Interviewer: The target is a YdhG-like domain-containing protein from Actinomycetota, possibly just one domain of it: MPMPRRSSVDDYFDRLEEHQRPHLEQLRTLSREVAPEAREELKYNLPTYLADDGTHLWMLQNFKRHCSLRFSTEFFATQRDRVTEARFDSGAGFVKLPYDIDLPVDLLTSLMRARLGDVGAGTG

The starting design is a minibinder of 82 residues: MDEEERRAIRDYDFDIDGFDVSDMLLEVDEDSIEDLEEFVTLLIEYLEEDEEYRRNNPEKYRRTLRQLRELRRRLRALRRRQ

Co-folded model of the target and the binder:
């Protein structure tokens, strides 16, 4: 079953399966609230949020039973303990978010804000 | 997919546009192997179509493409075992 190429971020969300939609739409809303100045673009066929200079802030990805909020691995290494303390699984750069568990909005907001601070410090 | 297979996937070292693409591949459980293979197939297509990236990063382009194709072969083999 081929992964369809999306033509836009809106198209990505239009193609979500219904059980995925609540989580992915909530992540999109949160991304826009936390980073209203970020550009929202497709990268690798996935919604990606970018700073003005093109630095990747985070990316959203849907899988069959979970979605992920993904950051650079260097940044995420400084944050992984917070994710573990909140009882969510993670990889080297992402938080794993099962569709049958409510999103940890406070945790996700704090990760996004920390990433914005990380990128802003580098542009200083 | 067992832990040895996960570790073998994790040992791939490829990075496209500053994101660690190999880490994205480790999110898969056995039910998601098909989705992962389809995603890797798309990444290969995107990389093959990116003439600017190839021109500016010829060695990284070749290495990354080789690793993605090998990963796709392994994912296809895992799917056949399902």
């Amino acid at each position: 079953m081929p992964m369809p190429r999306r033509s836009s971020v809106d198209d990505y969300f239009d193609r979500l399966e219904e059980h995925q939609r609540p989580h992915l739409e909530q992540l999109r809303t949160l991304s826009r609230e936390v980073a209203p100045e970020a550009r929202e673009e497709l990268k690798y066929n996935l919604p990606t949020y970018l700073a003005d200079d093109g630095t990747h802030l985070w990316m959203l990805q849907n899988f069959k039973r979970h979605c992920s909020l993904r950051f650079s691995t260097e940044f995420f290494a400084t944050q992984r303990d917070r994710v573990t303390e909140a009882r969510f699984d993670s990889g080297a750069g992402f938080v794993k978010l099962p569709y049958d568990i409510d999103l940890p909005v406070d945790l996700l907001t704090s990760l996004m804000r920390a990433r914005l601070g990380d990128v802003g410090a580098g542009t200083g | 997919m067992d832990e040895e297979e996960r570790r073998a996937i994790r040992d791939y070292d490829f990075d496209i546009d500053g994101f660690d693409v190999s880490d994205m591949l480790l999110e898969v459980d056995e039910d998601s192997i098909e989705d992962l293979e389809e995603f890797v197939t798309l990444l290969i297509e995107y990389l093959e179509e990116d003439e600017e990236y190839r021109r500016n990063n010829p060695e990284k382009y070749r290495r990354t493409l080789r690793q993605l194709r090998e990963l796709r072969r392994r994912l296809r083999a895992l799917r056949r075992r399902q």

What does the site look like?

Designer: The structures and binding outcomes here are all computed, not measured. The binder's second helix lies across target strands bearing H66, S68, R70 and F94, next to the target loop from G91 to G93. The binder loop before that helix reaches target Y44, H56 and M59. The third helix meets the target's N-terminal stretch, including R5, and its loop at Y44 and N45.

Interviewer: The first trial is D20L. Binder D20, in that loop, only grazes target R70 and T73. Briefly, what does the replacement do to binding?

Designer: It improves predicted binding. L20 rests against target T73, and binder E30 gains a salt bridge to target K96, though the third helix loses some packing. Leucine may suit the threonine's methyl group better than a charged side chain does. This design becomes the template, the running best on which replacements are made.

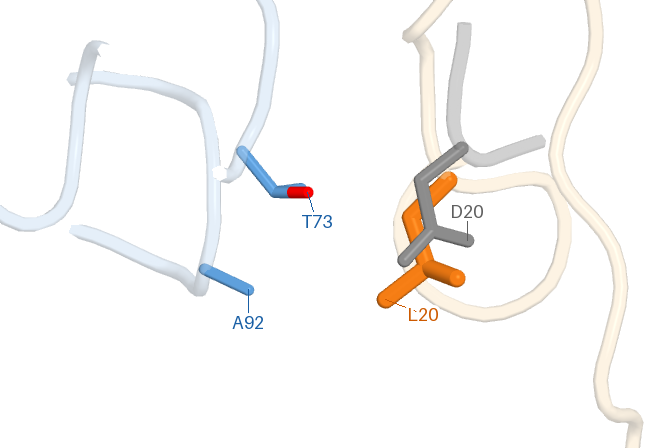
D20L beside target T73 and A92, with the old side chain in gray, the new one in orange and target residues in blue. Dashes in these pictures mark polar contacts in a single prediction; only those that persist from model to model count as bonds in the text.

Interviewer: In the third helix, binder Y46 lies against target R5, Y44 and N45 and hydrogen-bonds to the N45 backbone. Tell me whether Y46S affects binding.

Designer: It seems to: predicted binding weakens. Serine touches only target Y44, and the salt bridge to target R5 passes from binder E49 to E45. Serine is probably too short to cover the loop or reach the same backbone partner. The template keeps Y46.

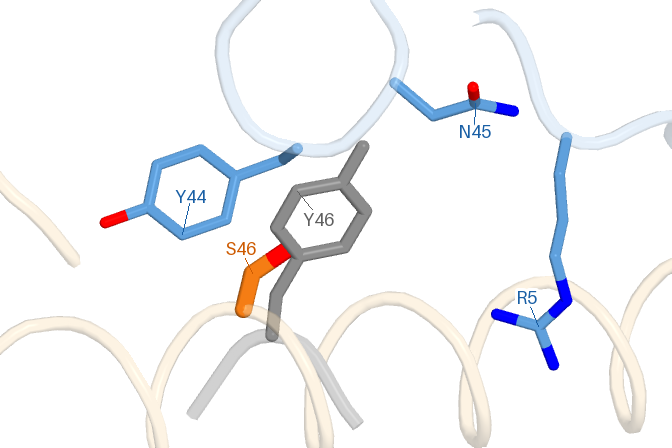
Y46S with target R5, Y44 and N45.

Interviewer: Binder E30, in the second helix, has that salt bridge to target K96. Is the effect of E30M on affinity positive, negative, or null?

Designer: Strongly negative, in the prediction. Methionine finds no lasting partner, and neighboring binder D31 trades its contacts with target F63 and K64 for a salt bridge to R65. Losing the charge that pairs with the lysine is the likely cost, so E30 stays.

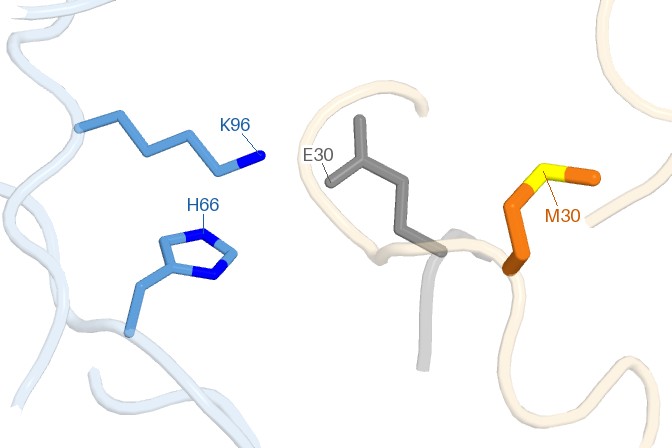
E30M with target H66 and K96.

Interviewer: In the template, F39 of the third helix just brushes target Q61. Does F39W weaken or strengthen the association?

Designer: It weakens the modelled association. Tryptophan reaches target M3 and L46 and hydrogen-bonds to the backbone of target Y44, but the binder shifts, parting its L20 from target T73 and its E30 from target K96. Making room for the larger ring seems to cost more than it gains. The template is unchanged.

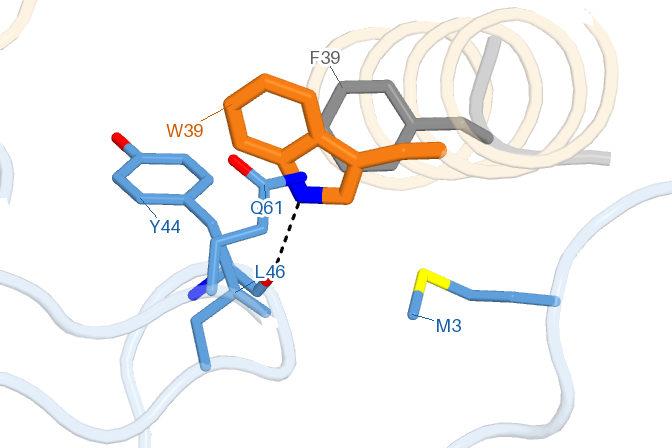
F39W with target M3, Y44, L46 and Q61.

Interviewer: Back to binder Y46, with its packing on target R5, Y44 and N45 and its backbone partner at N45. Is Y46I deleterious, neutral or advantageous?

Designer: Deleterious to predicted binding, so tyrosine stays. Isoleucine touches the same target residues, but its side chain cannot hydrogen-bond. Together with serine, this suggests that the site wants both a broad ring and a hydroxyl held far out.

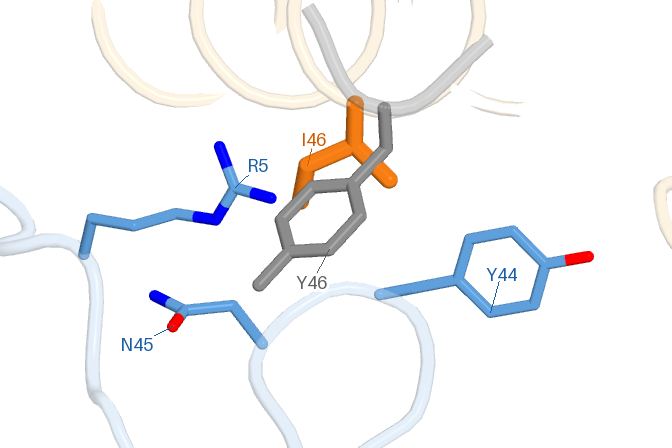
Y46I with target R5, Y44 and N45.

Interviewer: F19, in the binder loop, nestles against target H56, M59, R70 and F71. What happens to binding with F19S?

Designer: It is expected to go down. Serine only skims target S72 and T73, and the binder moves, losing contacts that include its E30 bridge to target K96. A nonpolar side chain here probably anchors the loop. The replacement is not kept.

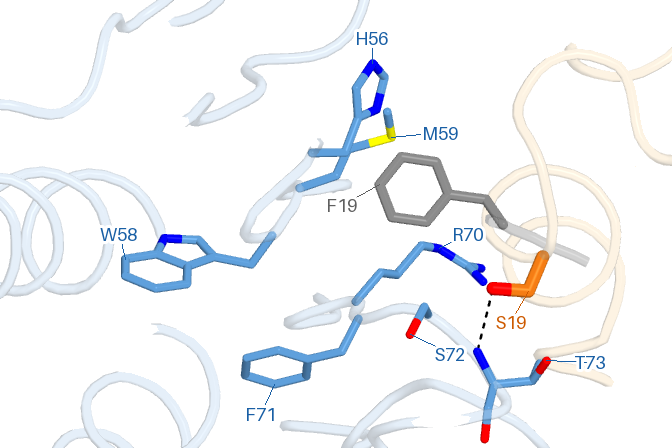
F19S with target H56, W58, M59, R70, F71, S72 and T73.

Interviewer: The next trial combines F19I, M24W and L42I. Binder F19 has the contacts just described, M24 in the second helix touches target R70, and L42 in the third touches target R5 and N45. Briefly, this trio and binding?

Designer: It improves computed binding. I19 holds on to target H56, M59 and R70. W24 spans target Y44, M59 and R70 and hydrogen-bonds to Q61, while I42 meets target M3, Y44 and N45. Binder D17 also gains a salt bridge to target K43, and the binder's G18 backbone bonds to target T73. Tryptophan plausibly fills space that methionine leaves open, but no single replacement can take the credit. All three join D20L in the template.

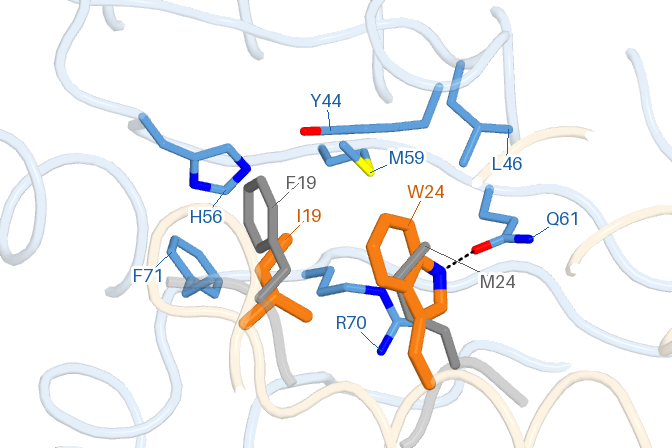
F19I and M24W with target Y44, L46, H56, M59, Q61, R70 and F71.

Interviewer: Now R7E, I16P and Y46E. Binder R7, in the first helix, has no stable target contact. Its loop residue I16 touches target Y44, and Y46 now covers target K43 as well as R5, Y44 and N45. Tell me whether these affect binding.

Designer: They seem to: modelled binding weakens, and none is kept. E7 has no steady partner either, and P16 still touches target Y44. E46 contacts only target Y44, bonding to its backbone. That shrunken footprint is a plausible cause, though this trial cannot separate the three.

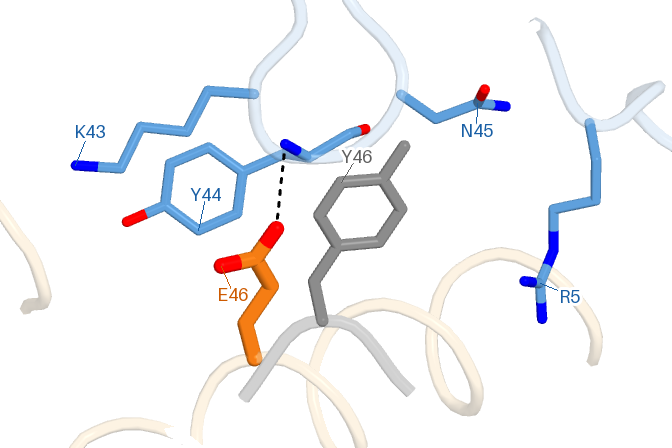
Y46E with target R5, K43, Y44 and N45.

Interviewer: Take I16P and Y46E from the same template, this time with R62E. Binder R62 sits in the fifth helix without a steady target partner. Is the effect on affinity positive, negative, or null?

Designer: Negative, as computed. E62 makes no lasting contact, and P16 and E46 behave as before. Suspicion falls on the shared pair of replacements, and the template stands.

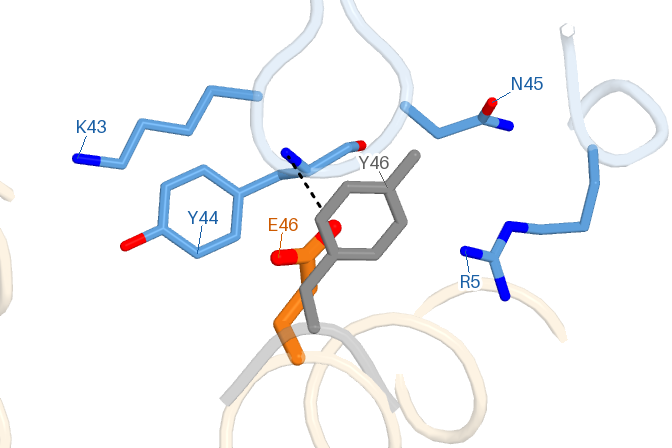
The Y46E replacement amid target R5, K43, Y44 and N45.

Interviewer: Next come D17L, D23L and D35G. Binder D17, in the loop, pairs with target K43 and touches H56. D23, in the second helix, lies against target G91, A92 and F94 and bonds to the backbone of A92 and G93. D35, in the third, grazes target M1 and K64. Does this variant weaken or strengthen the association?

Designer: It greatly weakens the predicted association and is dropped. The binder cannot be placed reliably, so there are no new contacts to read. Lost polar interactions could be responsible, and glycine may loosen the helix, but their shares are unknown.

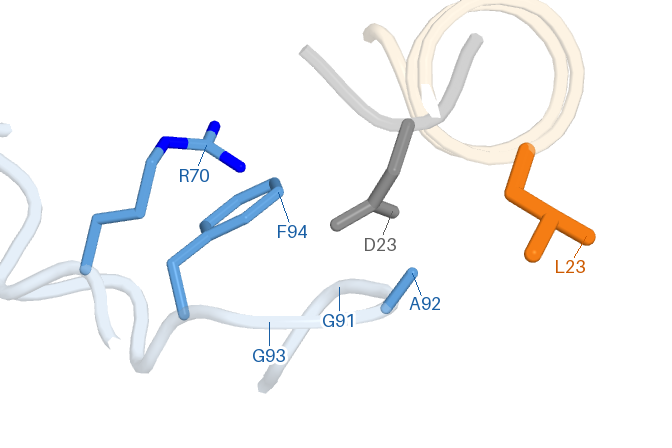
D23L with target R70, G91, A92, G93 and F94.

Interviewer: Consider Y46E alone, replacing the ring that covers target R5, K43, Y44 and N45. Is it deleterious, neutral or advantageous?

Designer: Deleterious in the prediction. Glutamate again engages only target Y44, and binder E38 loses its bond to the backbone of target M3. So Y46E does harm without its earlier companions. Serine, isoleucine and glutamate all lack the ring and miss the bond to target N45, and either loss may matter. Y46 stays.

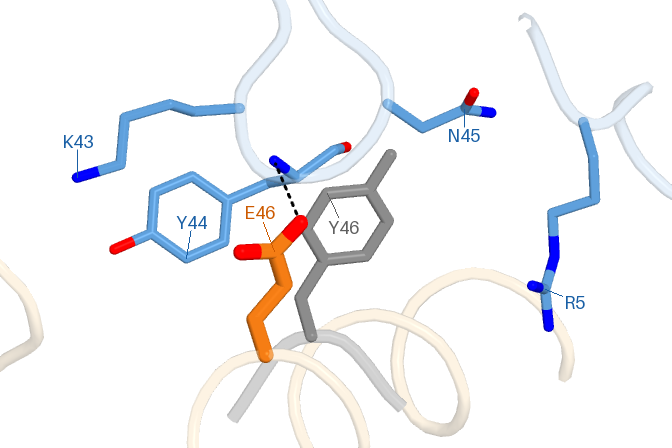
Y46E shown against target R5, K43, Y44 and N45.

Interviewer: Binder E27, in the second helix, touches target F63 and F94, hydrogen-bonds to H66 and S68, and forms a salt bridge with R70. What happens to binding with E27W?

Designer: It is predicted to fall sharply. Tryptophan leans on target G91 and F94 but makes none of those polar interactions, and binder E30 and D31 lose contacts with target K96 and K64, respectively. This spot appears to need a carboxylate that can satisfy several partners at once. The template keeps E27.

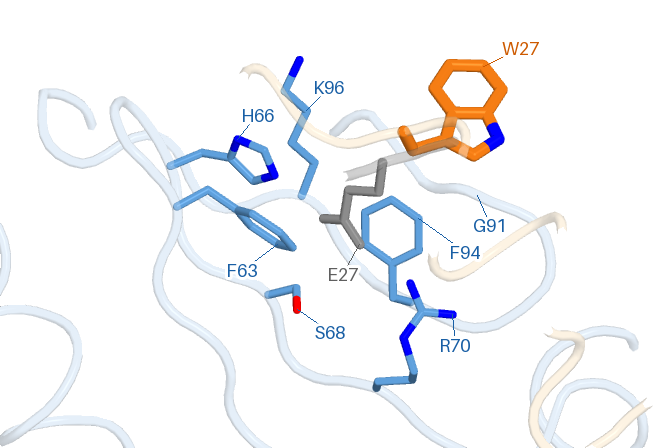
E27W with target F63, H66, S68, R70, G91, F94 and K96.

Interviewer: F39L, L43F and L47I all lie in the binder's third helix. F39 now touches target M3, while L43 rests on target Y44 and L47 brushes it. Briefly, their effect on binding?

Designer: They severely impair modelled binding and are not kept. L39 still meets target M3, and F43 and I47 both meet target Y44, so the local contacts don't explain it. Farther off, binder I19, E30 and D31 lose their respective contacts with target M59, K96 and F63, perhaps because the helices fit together differently.

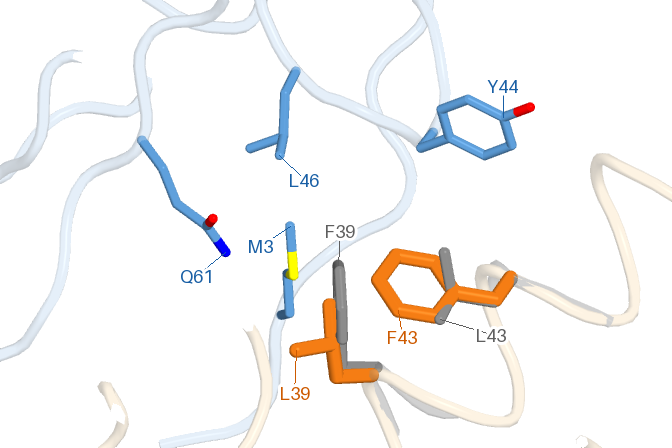
F39L and L43F with target M3, Y44, L46 and Q61.

Interviewer: Now I16A, D17A and F39Y. In the binder loop, I16 touches target Y44 and D17 engages target K43 and H56, while binder F39 touches target M3. Tell me whether this set affects binding.

Designer: It seems to: predicted binding weakens greatly, and no trustworthy arrangement of the complex emerges. The alanines may strip away the loop's grip, or the added hydroxyl may fit poorly, but the causes can't be separated. The template is unchanged.

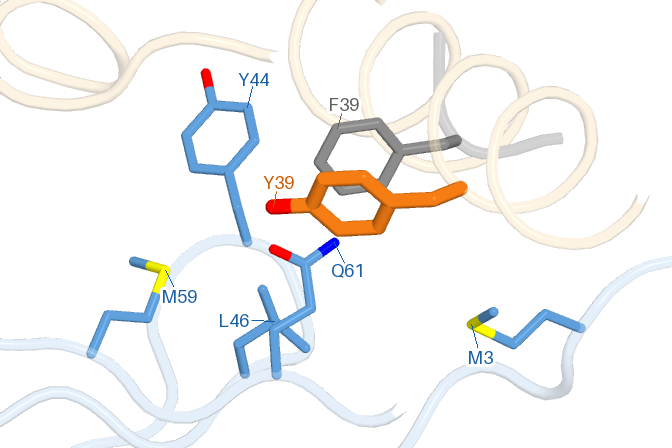
F39Y with target M3, Y44, L46, M59 and Q61.

Interviewer: Binder D23 bonds to the backbone of target A92 and G93. Is the effect of D23N on affinity positive, negative, or null?

Designer: Strongly negative, as computed, so D23 stays. N23 hydrogen-bonds with target R70, F71, T73 and G93, but no longer with A92. Meanwhile, binder D17 loses its bridge to target K43, and G18 its bonds to target T73. Aspartate's charged oxygens probably suit the target's backbone NH groups, whereas the similarly sized amide favors a network that disturbs the binder loop.

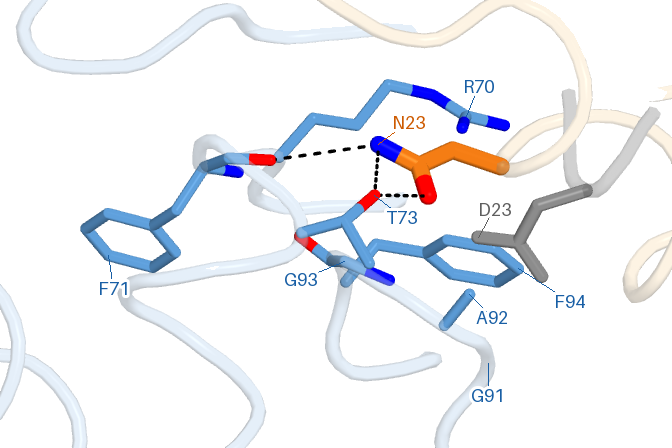
D23N with target R70, F71, T73, G91, A92, G93 and F94.

Interviewer: And D23L alone, at that same contact with the target's G91 to G93 loop? Does it weaken or strengthen the association?

Designer: It greatly weakens the computed association and is not kept. Leucine finds no stable contact, and the binder shifts, its loop losing interactions with target K43, R70 and T73. As with asparagine, the missing carboxylate is the likely cause. This replacement could well have contributed to the earlier result with D17L and D35G.

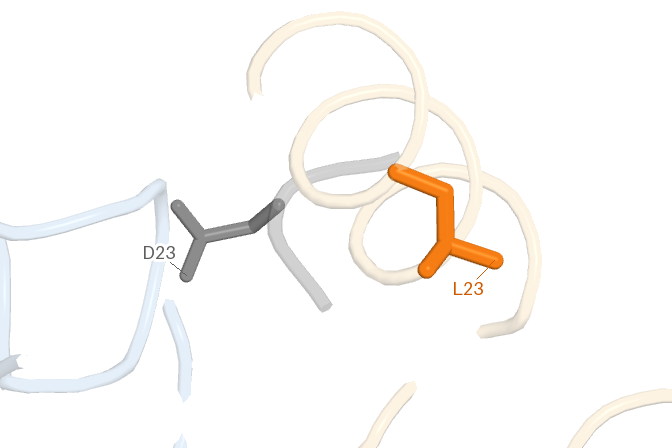
D23L with the old binder laid onto the new pose, and no target residue near enough to draw.

Interviewer: Which design comes out best overall?

Designer: The one carrying D20L, F19I, M24W and L42I. It is predicted to bind far better than the start, with a confidently modelled interface: MDEEERRAIRDYDFDIDGILVSDWLLEVDEDSIEDLEEFVTILIEYLEEDEEYRRNNPEKYRRTLRQLRELRRRLRALRRRQ

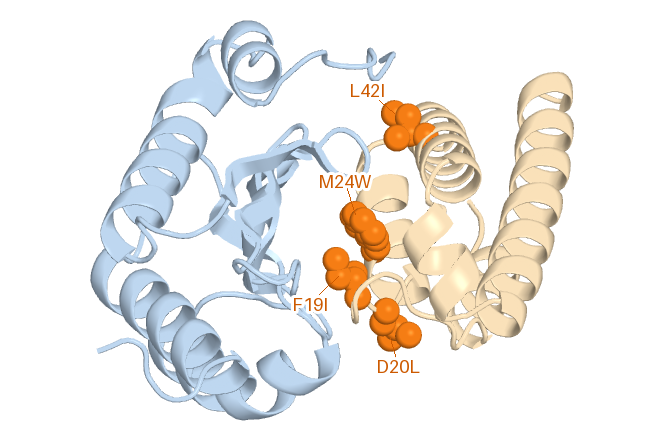
The whole final complex, with the target in pale blue, the binder in pale orange and side chains that differ from the start as orange spheres.

Interviewer: What does this target want from a binder?

Designer: The predictions favor acidic side chains along the binder's second helix: D23 for the target backbone at A92 and G93, E27 for target H66, S68 and R70, and E30 for target K96. Nearby, they favor nonpolar packing, with binder L20 on target T73 and a hydrophobic residue at binder position 19 on target H56, M59 and R70. Binder I19, W24 and I42 are supported as a set. In the third helix, tyrosine at position 46 suits the target's Y44 and N45 loop better than any alternative tried.

They argue against removing those carboxylates, even for an amide, against serine at position 19 or tryptophan at 39, and against the combined replacement at 39, 43 and 47. New local contacts can accompany weaker predicted binding, so judge each replacement by what happens across the whole interface.